Engineer: What is the starting design, and how does it sit on the target? The target is an AMP-dependent synthetase/ligase domain-containing protein from Bacillales: MNTVHIKFWPKRLTKTLTTPKTTLYDNLVVTARRYPDKTAVYYYGAQYSYQEILQQVNNLAGYLQQKLDVQPGDRVILYMQNSPQYLIAFYAILRARAIVVPINPMNTTNELSYYIKDCEVKTAIVGQELFPQIEPLQGSTSLEHIIVATYSDYLPEELKIDNLSSELTAPRKENLKGACLKSP

The starting minibinder has 72 residues: SGNLMVFQMPSDDDDDDDFDFYIFFSPSPFFNGPPGKLKLEDFKPVYEVIDDEKDKKNFLKAAKESIKQYNS

Backbone model:
């Protein structure tokens, strides 16, 4: 057995892929209103409150809709490891009334090309380490916009763990196209 | 180690003050290869920063379940 990936995605999040998508986003809004200062996300000692997560979700959804012209019913690729940015992107796509197309990070350029063409995807939200896989498809397919997530943007400033992979700790690369999910 | 992200939301049951933890752990060979068995100590970065005792109890329950599933 070479590699095991374990993801414990909540059944409630899975159910929203078969029900109205605004219901899942509405649950986040209600929770953030009731518990604005409560921690929603833990990431290696960093903590993000519901208010912070909702604000970042709404900011990204606004960017998708107003700057990238994402329309209701559009498909948006989500191609990254599980992370705060994954969660934020997932909810932001739902807030924009778009459809999440989750792509396994082990997929390569050829497999991505198939999904992009089959779904006529214009926008992708991608982990920084995966950008080289998807970059060749920008402009040569329907793919127009790539938003890059850098996992270290959500790590604590004083990281007290020394066994993280280089992809998690890698600093933001300045030459990549797209918006950073975490604004200064 | 892998990528460890933890998210909590109110439980589906009738207890509005009770929260469930969702643990997203991806031991990716792409980064560092798969770890051996998952241990409770691997979750220390999370449980040592949880201040609320009820939340900590709920997290440790979820972590133990995750360990059982991963190690099986």
């Amino acid at each position: 057995m070479n590699t095991v990936h374990i993801k414990f995605w909540p059944k409630r999040l899975t159910k929203t892929l078969t029900t109205p998508k605004t219901t899942l986003y509405d649950n986040l809004v209600v929770t953030a209103r009731r518990y604005p200062d409560k921690t929603a996300v833990y990431y290696y000692g960093a903590q993000y409150s519901y208010q912070e997560i909702l604000q970042q979700v709404n900011n990204l959804a606004g960017y998708l809709q107003q700057k990238l012209d994402v329309q209701p019913g559009d498909r948006v690729i989500l191609y990254m490891q599980n992370s705060p940015q994954y969660l934020i992107a997932f909810y932001a796509i739902l807030r924009a009334r778009a459809i999440v197309v989750p792509i396994n990070p082990m997929n390569t350029t050829n497999e991505l090309s198939y999904y992009i063409k089959d779904c006529e995807v214009k926008t992708a939200i991608v982990g920084q380490e995966l950008f080289p896989q998807i970059e060749p498809l920008q402009g040569s397919t329907s793919l127009e916009h790539i938003i890059v997530a850098t996992y270290s943007d959500y790590l604590p400033e004083e990281l007290k763990i020394d066994n993280l992979s280089s992809e998690l700790t890698a600093p933001r690369k300045e030459n990549l196209k797209g918006a950073c999910l975490k604004s200064p | 180690s892998g990528n460890l992200m933890v998210f909590q939301m109110p439980s589906d049951d009738d207890d509005d003050d009770d929260f469930d933890f969702y643990i997203f752990f991806s031991p990716s060979p792409f980064f560092n290869g798969p770890p051996g068995k998952l241990k409770l100590e691997d979750f220390k970065p999370v449980y040592e920063v949880i201040d609320d005792e009820k939340d900590k109890k709920n997290f440790l329950k979820a972590a133990k379940e995750s360990i059982k599933q991963y190690n099986s």

Analyst: Every structure and outcome here is computed, not measured. The binder's first strand pairs with the target's strand around Ala40 and Tyr42. Its second strand reaches the target's Pro10, Tyr35 and Asn82, and its first helix lies against the target's Tyr42 and Tyr44.

Engineer: The first round gives the binder leucine in place of Tyr22 and tyrosine in place of Val49. Tyr22 touches the target's Pro10 and hydrogen-bonds to Arg12; Val49 touches its Tyr42 and Gln47. Is this worth synthesizing for tighter binding?

Analyst: Probably not; predicted binding looks unchanged, so the start remains the baseline. Leu22 keeps only the target's Pro10, while Tyr49 meets its Gly45 and makes a backbone hydrogen bond with Gln47, apparently an even trade.

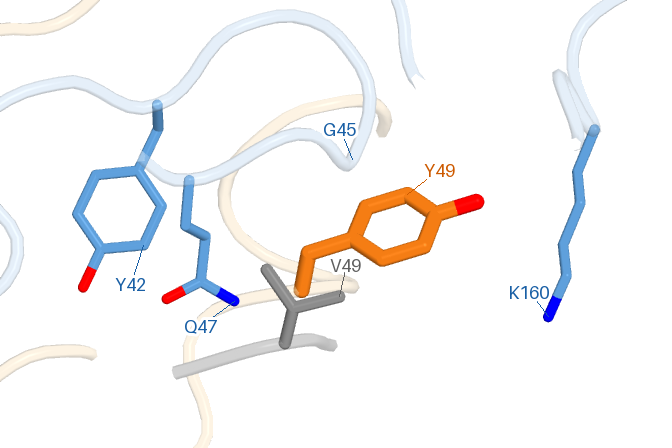
Tyrosine in place of Val49 near the target's Tyr42, Gly45 and Gln47, with the old side chain gray, the new orange and the target blue. Dashes in these pictures mark polar contacts in a single prediction; the description keeps to bonds found in a majority of the models.

Engineer: Consider glutamate in place of that same Tyr22. Does it raise, lower or preserve binding?

Analyst: It is predicted to preserve it, and the baseline stays. Glu22 finds no lasting contact, even with the target's positive Arg12 nearby, so the tyrosine's contacts seem dispensable.

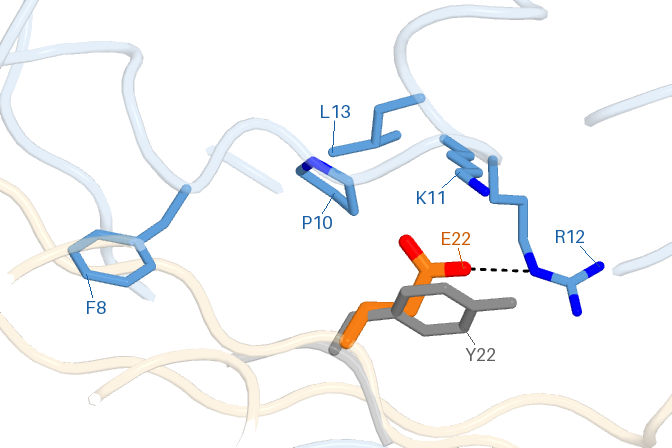
Glutamate in place of Tyr22, with the target's Phe8, Pro10 and Arg12.

Engineer: Now take phenylalanine in place of Tyr22, plus glutamate in place of Gln69, which has no stable target contact. Does that weaken the interaction?

Analyst: No, the modelled interaction tightens, making this the baseline. Phe22 only grazes the target's Phe8, and Glu69 stays unengaged. The binder's Ser26 gains a hydrogen bond to the target's Asn82 backbone, but so it does in round one. The contacts don't explain the gain, and neither replacement can claim it alone.

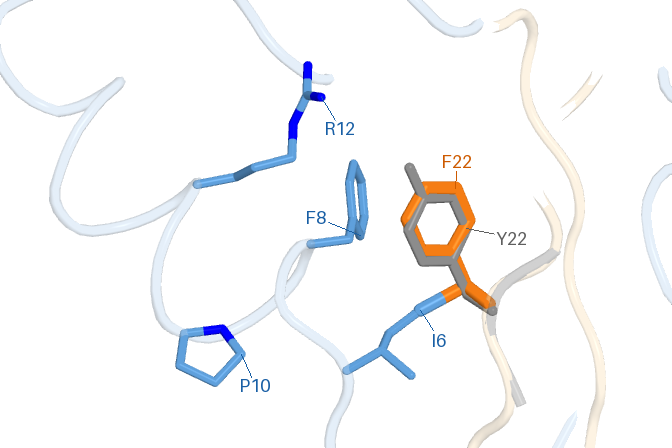
Phenylalanine in place of Tyr22, with the target's Phe8, Pro10 and Arg12.

Engineer: The binder's Gln8 makes hydrogen bonds involving backbone with the target's Thr39, Ala40 and Tyr50. With lysine in place of Gln8, should it bind worse than the baseline?

Analyst: No, it is expected to bind better, and lysine is carried forward. Those bonds persist. The binder's Pro10 gains the target's Tyr35, while its Asp55 loses a salt bridge to the target's Lys38. No clear cause emerges.

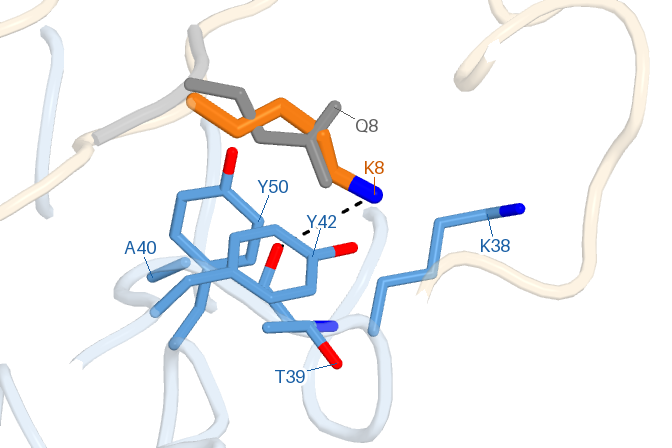
Lysine in place of Gln8, with the target's Thr39, Ala40 and Tyr50.

Engineer: Next come tyrosine in place of Phe21, which rests on the target's Tyr42, and tryptophan in place of Pro45, which touches its Tyr44 and Ile161. Worth synthesizing?

Analyst: Yes, likely; predicted binding improves, and both enter the baseline. Tyr21 keeps the same partner, while Trp45 spans the target's Tyr42, Tyr43, Tyr44 and Ile161. A broad ring plausibly suits that aromatic patch, though this round cannot separate the replacements.

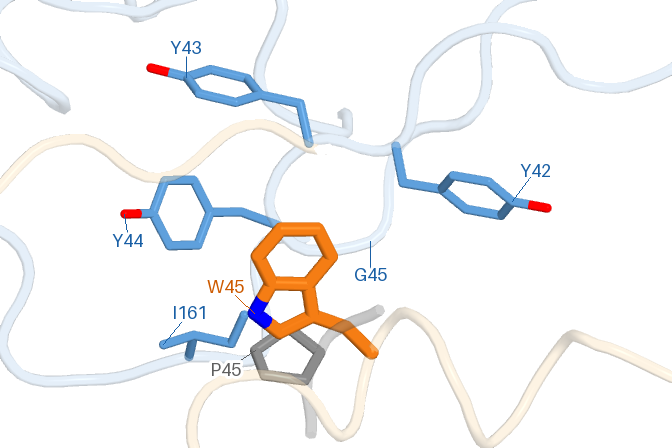
Tryptophan in place of Pro45, with the target's Tyr42, Tyr43, Tyr44 and Ile161.

Engineer: What does proline in place of Tyr21, the ring against the target's Tyr42, do to binding?

Analyst: It lowers it sharply in the prediction, so Tyr21 stays. The contact disappears and the binder shifts. Proline has neither an aromatic ring nor a backbone NH, so both packing and the strand probably suffer.

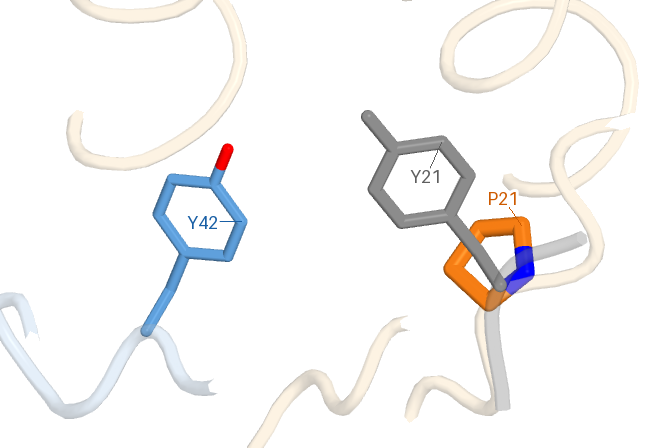
Proline in place of Tyr21, with the target's Tyr42.

Engineer: Take leucine in place of Phe7, which sits against the target's Ala40, Leu87 and Tyr91, with isoleucine in place of Trp45 on the tyrosine patch. Is the interaction weaker?

Analyst: Yes, the modelled interaction is much weaker, and neither is kept. The binder moves, Leu7 reaches only the target's Leu87, and Ile45 only its Tyr44 and Ile161. Both remain hydrophobic but cover less surface, and either could be responsible.

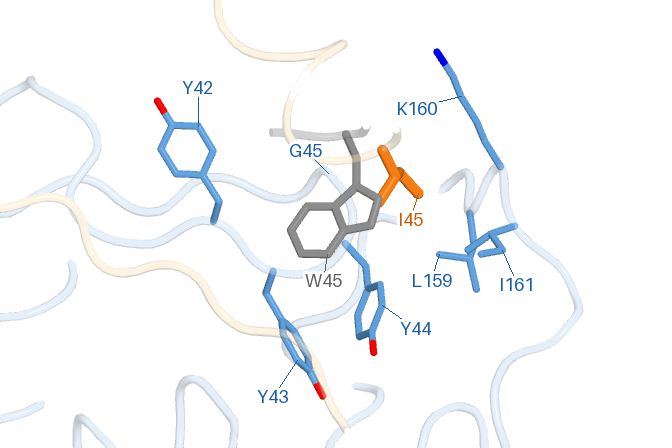
Isoleucine in place of Trp45, with the target's Tyr42, Tyr43, Tyr44 and Ile161.

Engineer: What about leucine in place of Lys8, whose backbone bonds to the target's Ala40 and Tyr50, with proline in place of Trp45? Should that bind worse?

Analyst: Yes, predicted binding is far worse than the baseline, which stands. Leu8 keeps those bonds and adds contact with the target's Tyr42, but Pro45 lets go of its Tyr42 and Tyr43, and the pose changes. That lost coverage is the likelier cause.

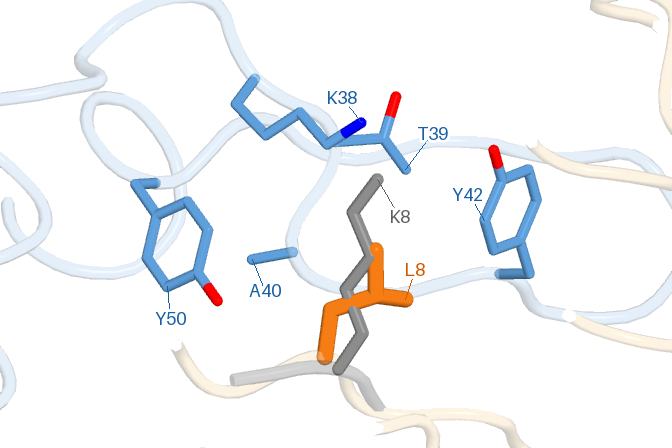
Leucine in place of Lys8, with the target's Ala40, Tyr42 and Tyr50.

Engineer: The binder's Ser26 touches the target's Gln81 and hydrogen-bonds to Asn82's side chain and backbone. Is glutamate in place of Ser26, with isoleucine in place of Trp45, worth making?

Analyst: No, it is expected to bind far worse, so both are dropped. Glu26 retains only the bond to the target's Asn82 side chain, Ile45 again covers less, and the binder repositions. Glutamate may be too long here, but its effect isn't isolated.

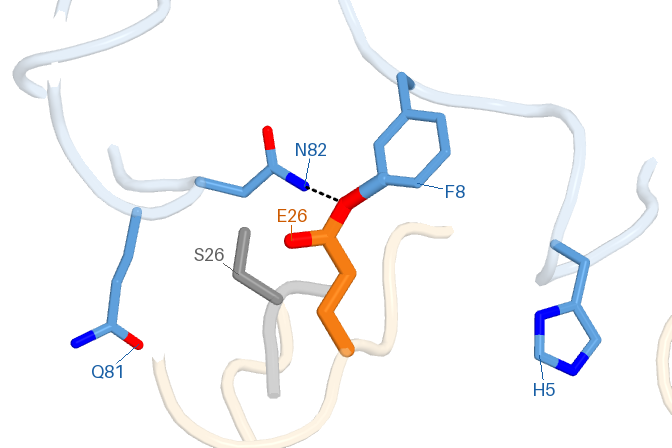
Glutamate in place of Ser26, with the target's Gln81 and Asn82.

Engineer: Consider arginine in place of Lys8 and valine in place of Phe25, whose backbone bonds to the target's Asn82. Does binding rise, fall or hold?

Analyst: It is predicted to hold, leaving the baseline as it is. Arg8 keeps lysine's bonds and adds hydrogen bonds to the target's Thr39 and Tyr42. Val25 keeps its bond too, presumably because backbone contacts depend little on the side chain.

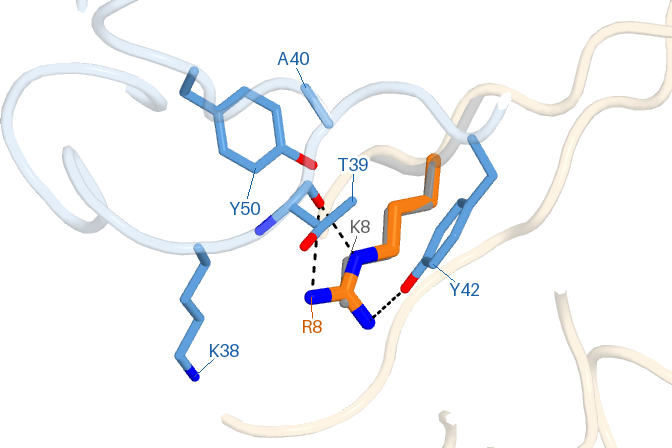
Arginine in place of Lys8, with the target's Thr39, Ala40, Tyr42 and Tyr50.

Engineer: The binder's Ser1 brushes the target's Ser165, and its Phe19 lies against the target's Tyr35 and Lys38. Do methionine in place of Ser1 and leucine in place of Phe19 weaken the interaction?

Analyst: Yes, greatly in the model, and neither is retained. Met1 makes only glancing contacts, Leu19 loses the target's Lys38, and the binder slips. A flat ring may bridge tyrosine and lysine better, although methionine could share the blame.

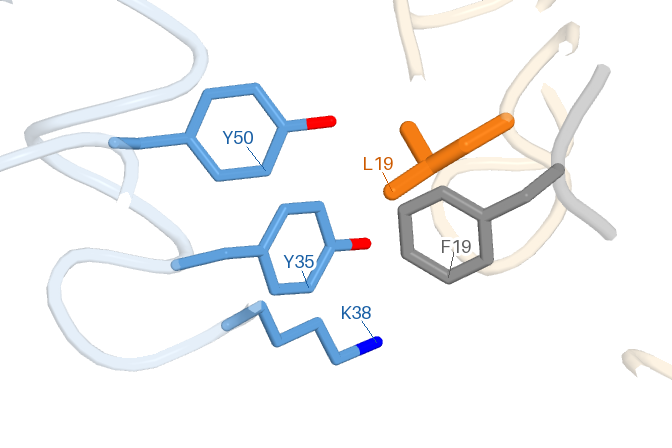
Leucine in place of Phe19, with the target's Tyr35, Lys38 and Tyr50.

Engineer: Should asparagine in place of Asp13, a loop residue with no persistent target contact, bind worse?

Analyst: No, predicted binding is about the same as the baseline, which stays. Asn13 is equally unengaged, so this charge seems to matter little.

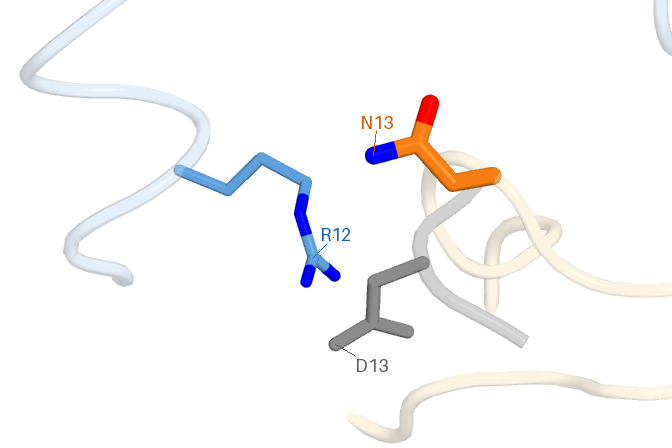
Asparagine in place of Asp13, with the target's Arg12.

Engineer: Is arginine in place of Phe30, a loop residue touching the target's Glu129, worth synthesizing?

Analyst: Probably not; computed binding looks unchanged, and Phe30 remains. Arg30 forms no salt bridge or other lasting contact despite the target's nearby glutamates, suggesting a peripheral position.

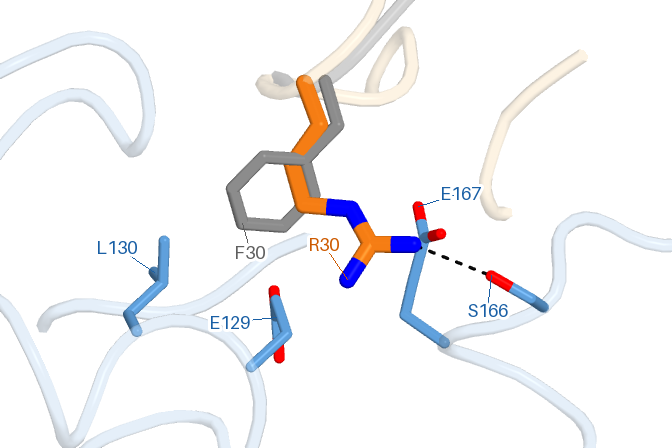
Arginine in place of Phe30, with the target's Glu129, Leu130 and Glu167.

Engineer: Consider proline in place of Trp45 by itself, on the target's tyrosine patch. Which way does binding go?

Analyst: Predicted binding falls steeply, so tryptophan stays. Pro45 misses the target's Tyr42 and Tyr43, and the binder shifts. This isolates tryptophan's value, probably its breadth, and could account for round eight without blaming leucine.

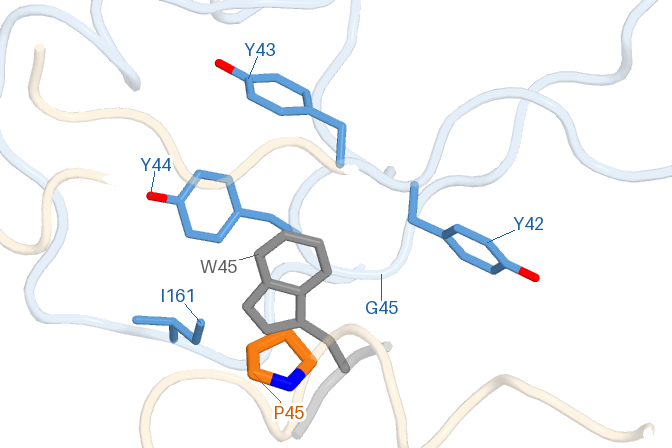
Proline in place of Trp45, with the target's Tyr42, Tyr43, Tyr44 and Ile161.

Engineer: The binder's Asn3 nestles among the target's Tyr43, Gln81, Asn82 and Leu168, hydrogen-bonding to Tyr43 and Asn82's backbone. Its Val6 pairs with and touches the target's Tyr42. Do aspartate in place of Asn3 and alanine in place of Val6 weaken things?

Analyst: Yes, the predicted interaction is far weaker, and the baseline holds. Ala6 keeps valine's contacts, but Asp3 trades the whole niche for a hydrogen bond to the target's Tyr44. Losing the amide donor and adding charge is the likelier problem, though alanine isn't cleared.

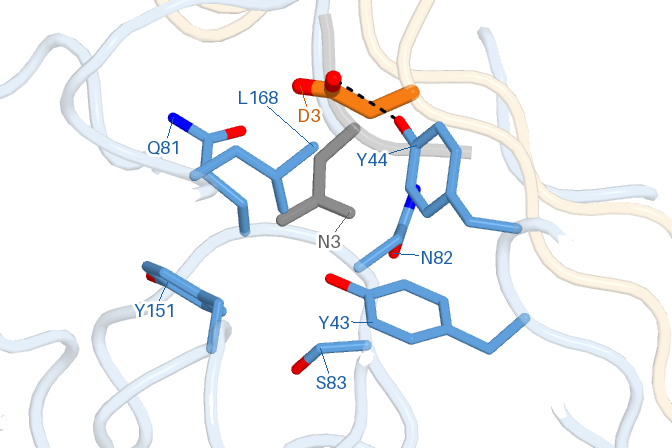
Aspartate in place of Asn3, with the target's Tyr43, Tyr44, Gln81, Asn82 and Leu168.

Engineer: Take arginine in place of Tyr21, which rests on the target's Tyr42, and glutamate in place of Tyr70, now without a stable target contact. Should that bind worse?

Analyst: Yes, it is expected to bind far worse, so neither is adopted. Neither new residue engages the target, and the pose moves. As with proline at 21, losing the ring is a plausible cause, but Glu70 may contribute.

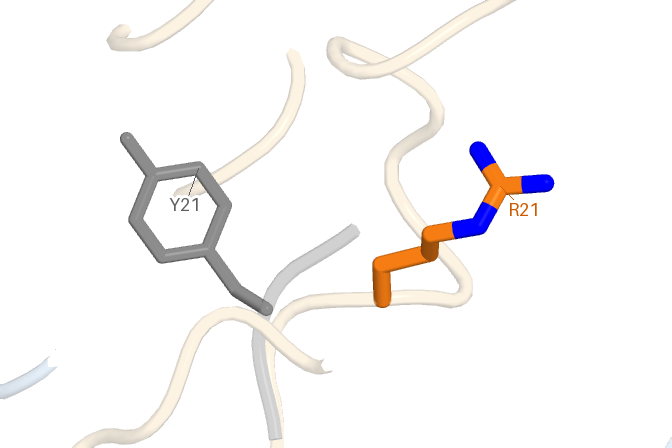
Arginine in place of Tyr21, with the old binder laid onto the new pose and no target residue close enough to draw.

Engineer: Which design comes out best overall?

Analyst: The round-five design, carrying Lys8, Tyr21, Phe22, Trp45 and Glu69. Its interface is confidently modelled, and it is predicted to bind far better than the start: SGNLMVFKMPSDDDDDDDFDYFIFFSPSPFFNGPPGKLKLEDFKWVYEVIDDEKDKKNFLKAAKESIKEYNS

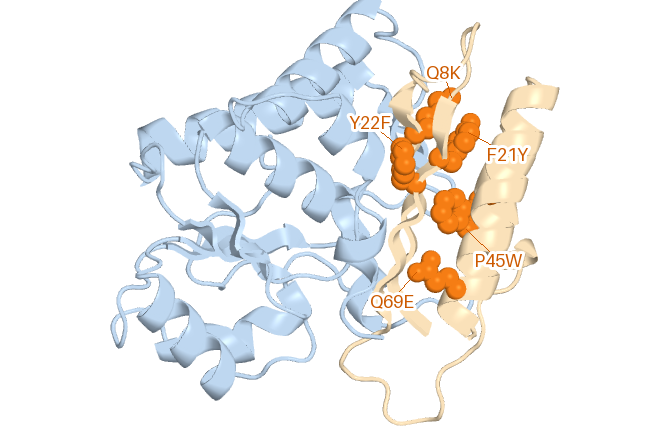
The final complex, with the target pale blue, the binder pale orange and the side chains that differ from the start as orange spheres.

Engineer: So what does this target want from a binder?

Analyst: The predictions favor a strand paired along the target's Ala40 to Tyr44, with lysine or perhaps arginine at binder position 8. Most clearly, they favor tryptophan at 45 across the target's tyrosine patch, and an aromatic ring at 21 against its Tyr42. Paired replacements suggest, less firmly, keeping the binder's Phe7 and Phe19 for packing, and its small, neutral Asn3 and Ser26 for hydrogen bonds near the target's Asn82. Binder positions 13, 22 and 30 look tolerant. The predictions argue against proline at 21, smaller side chains at 45, and probably charges at 3, 21 or 26.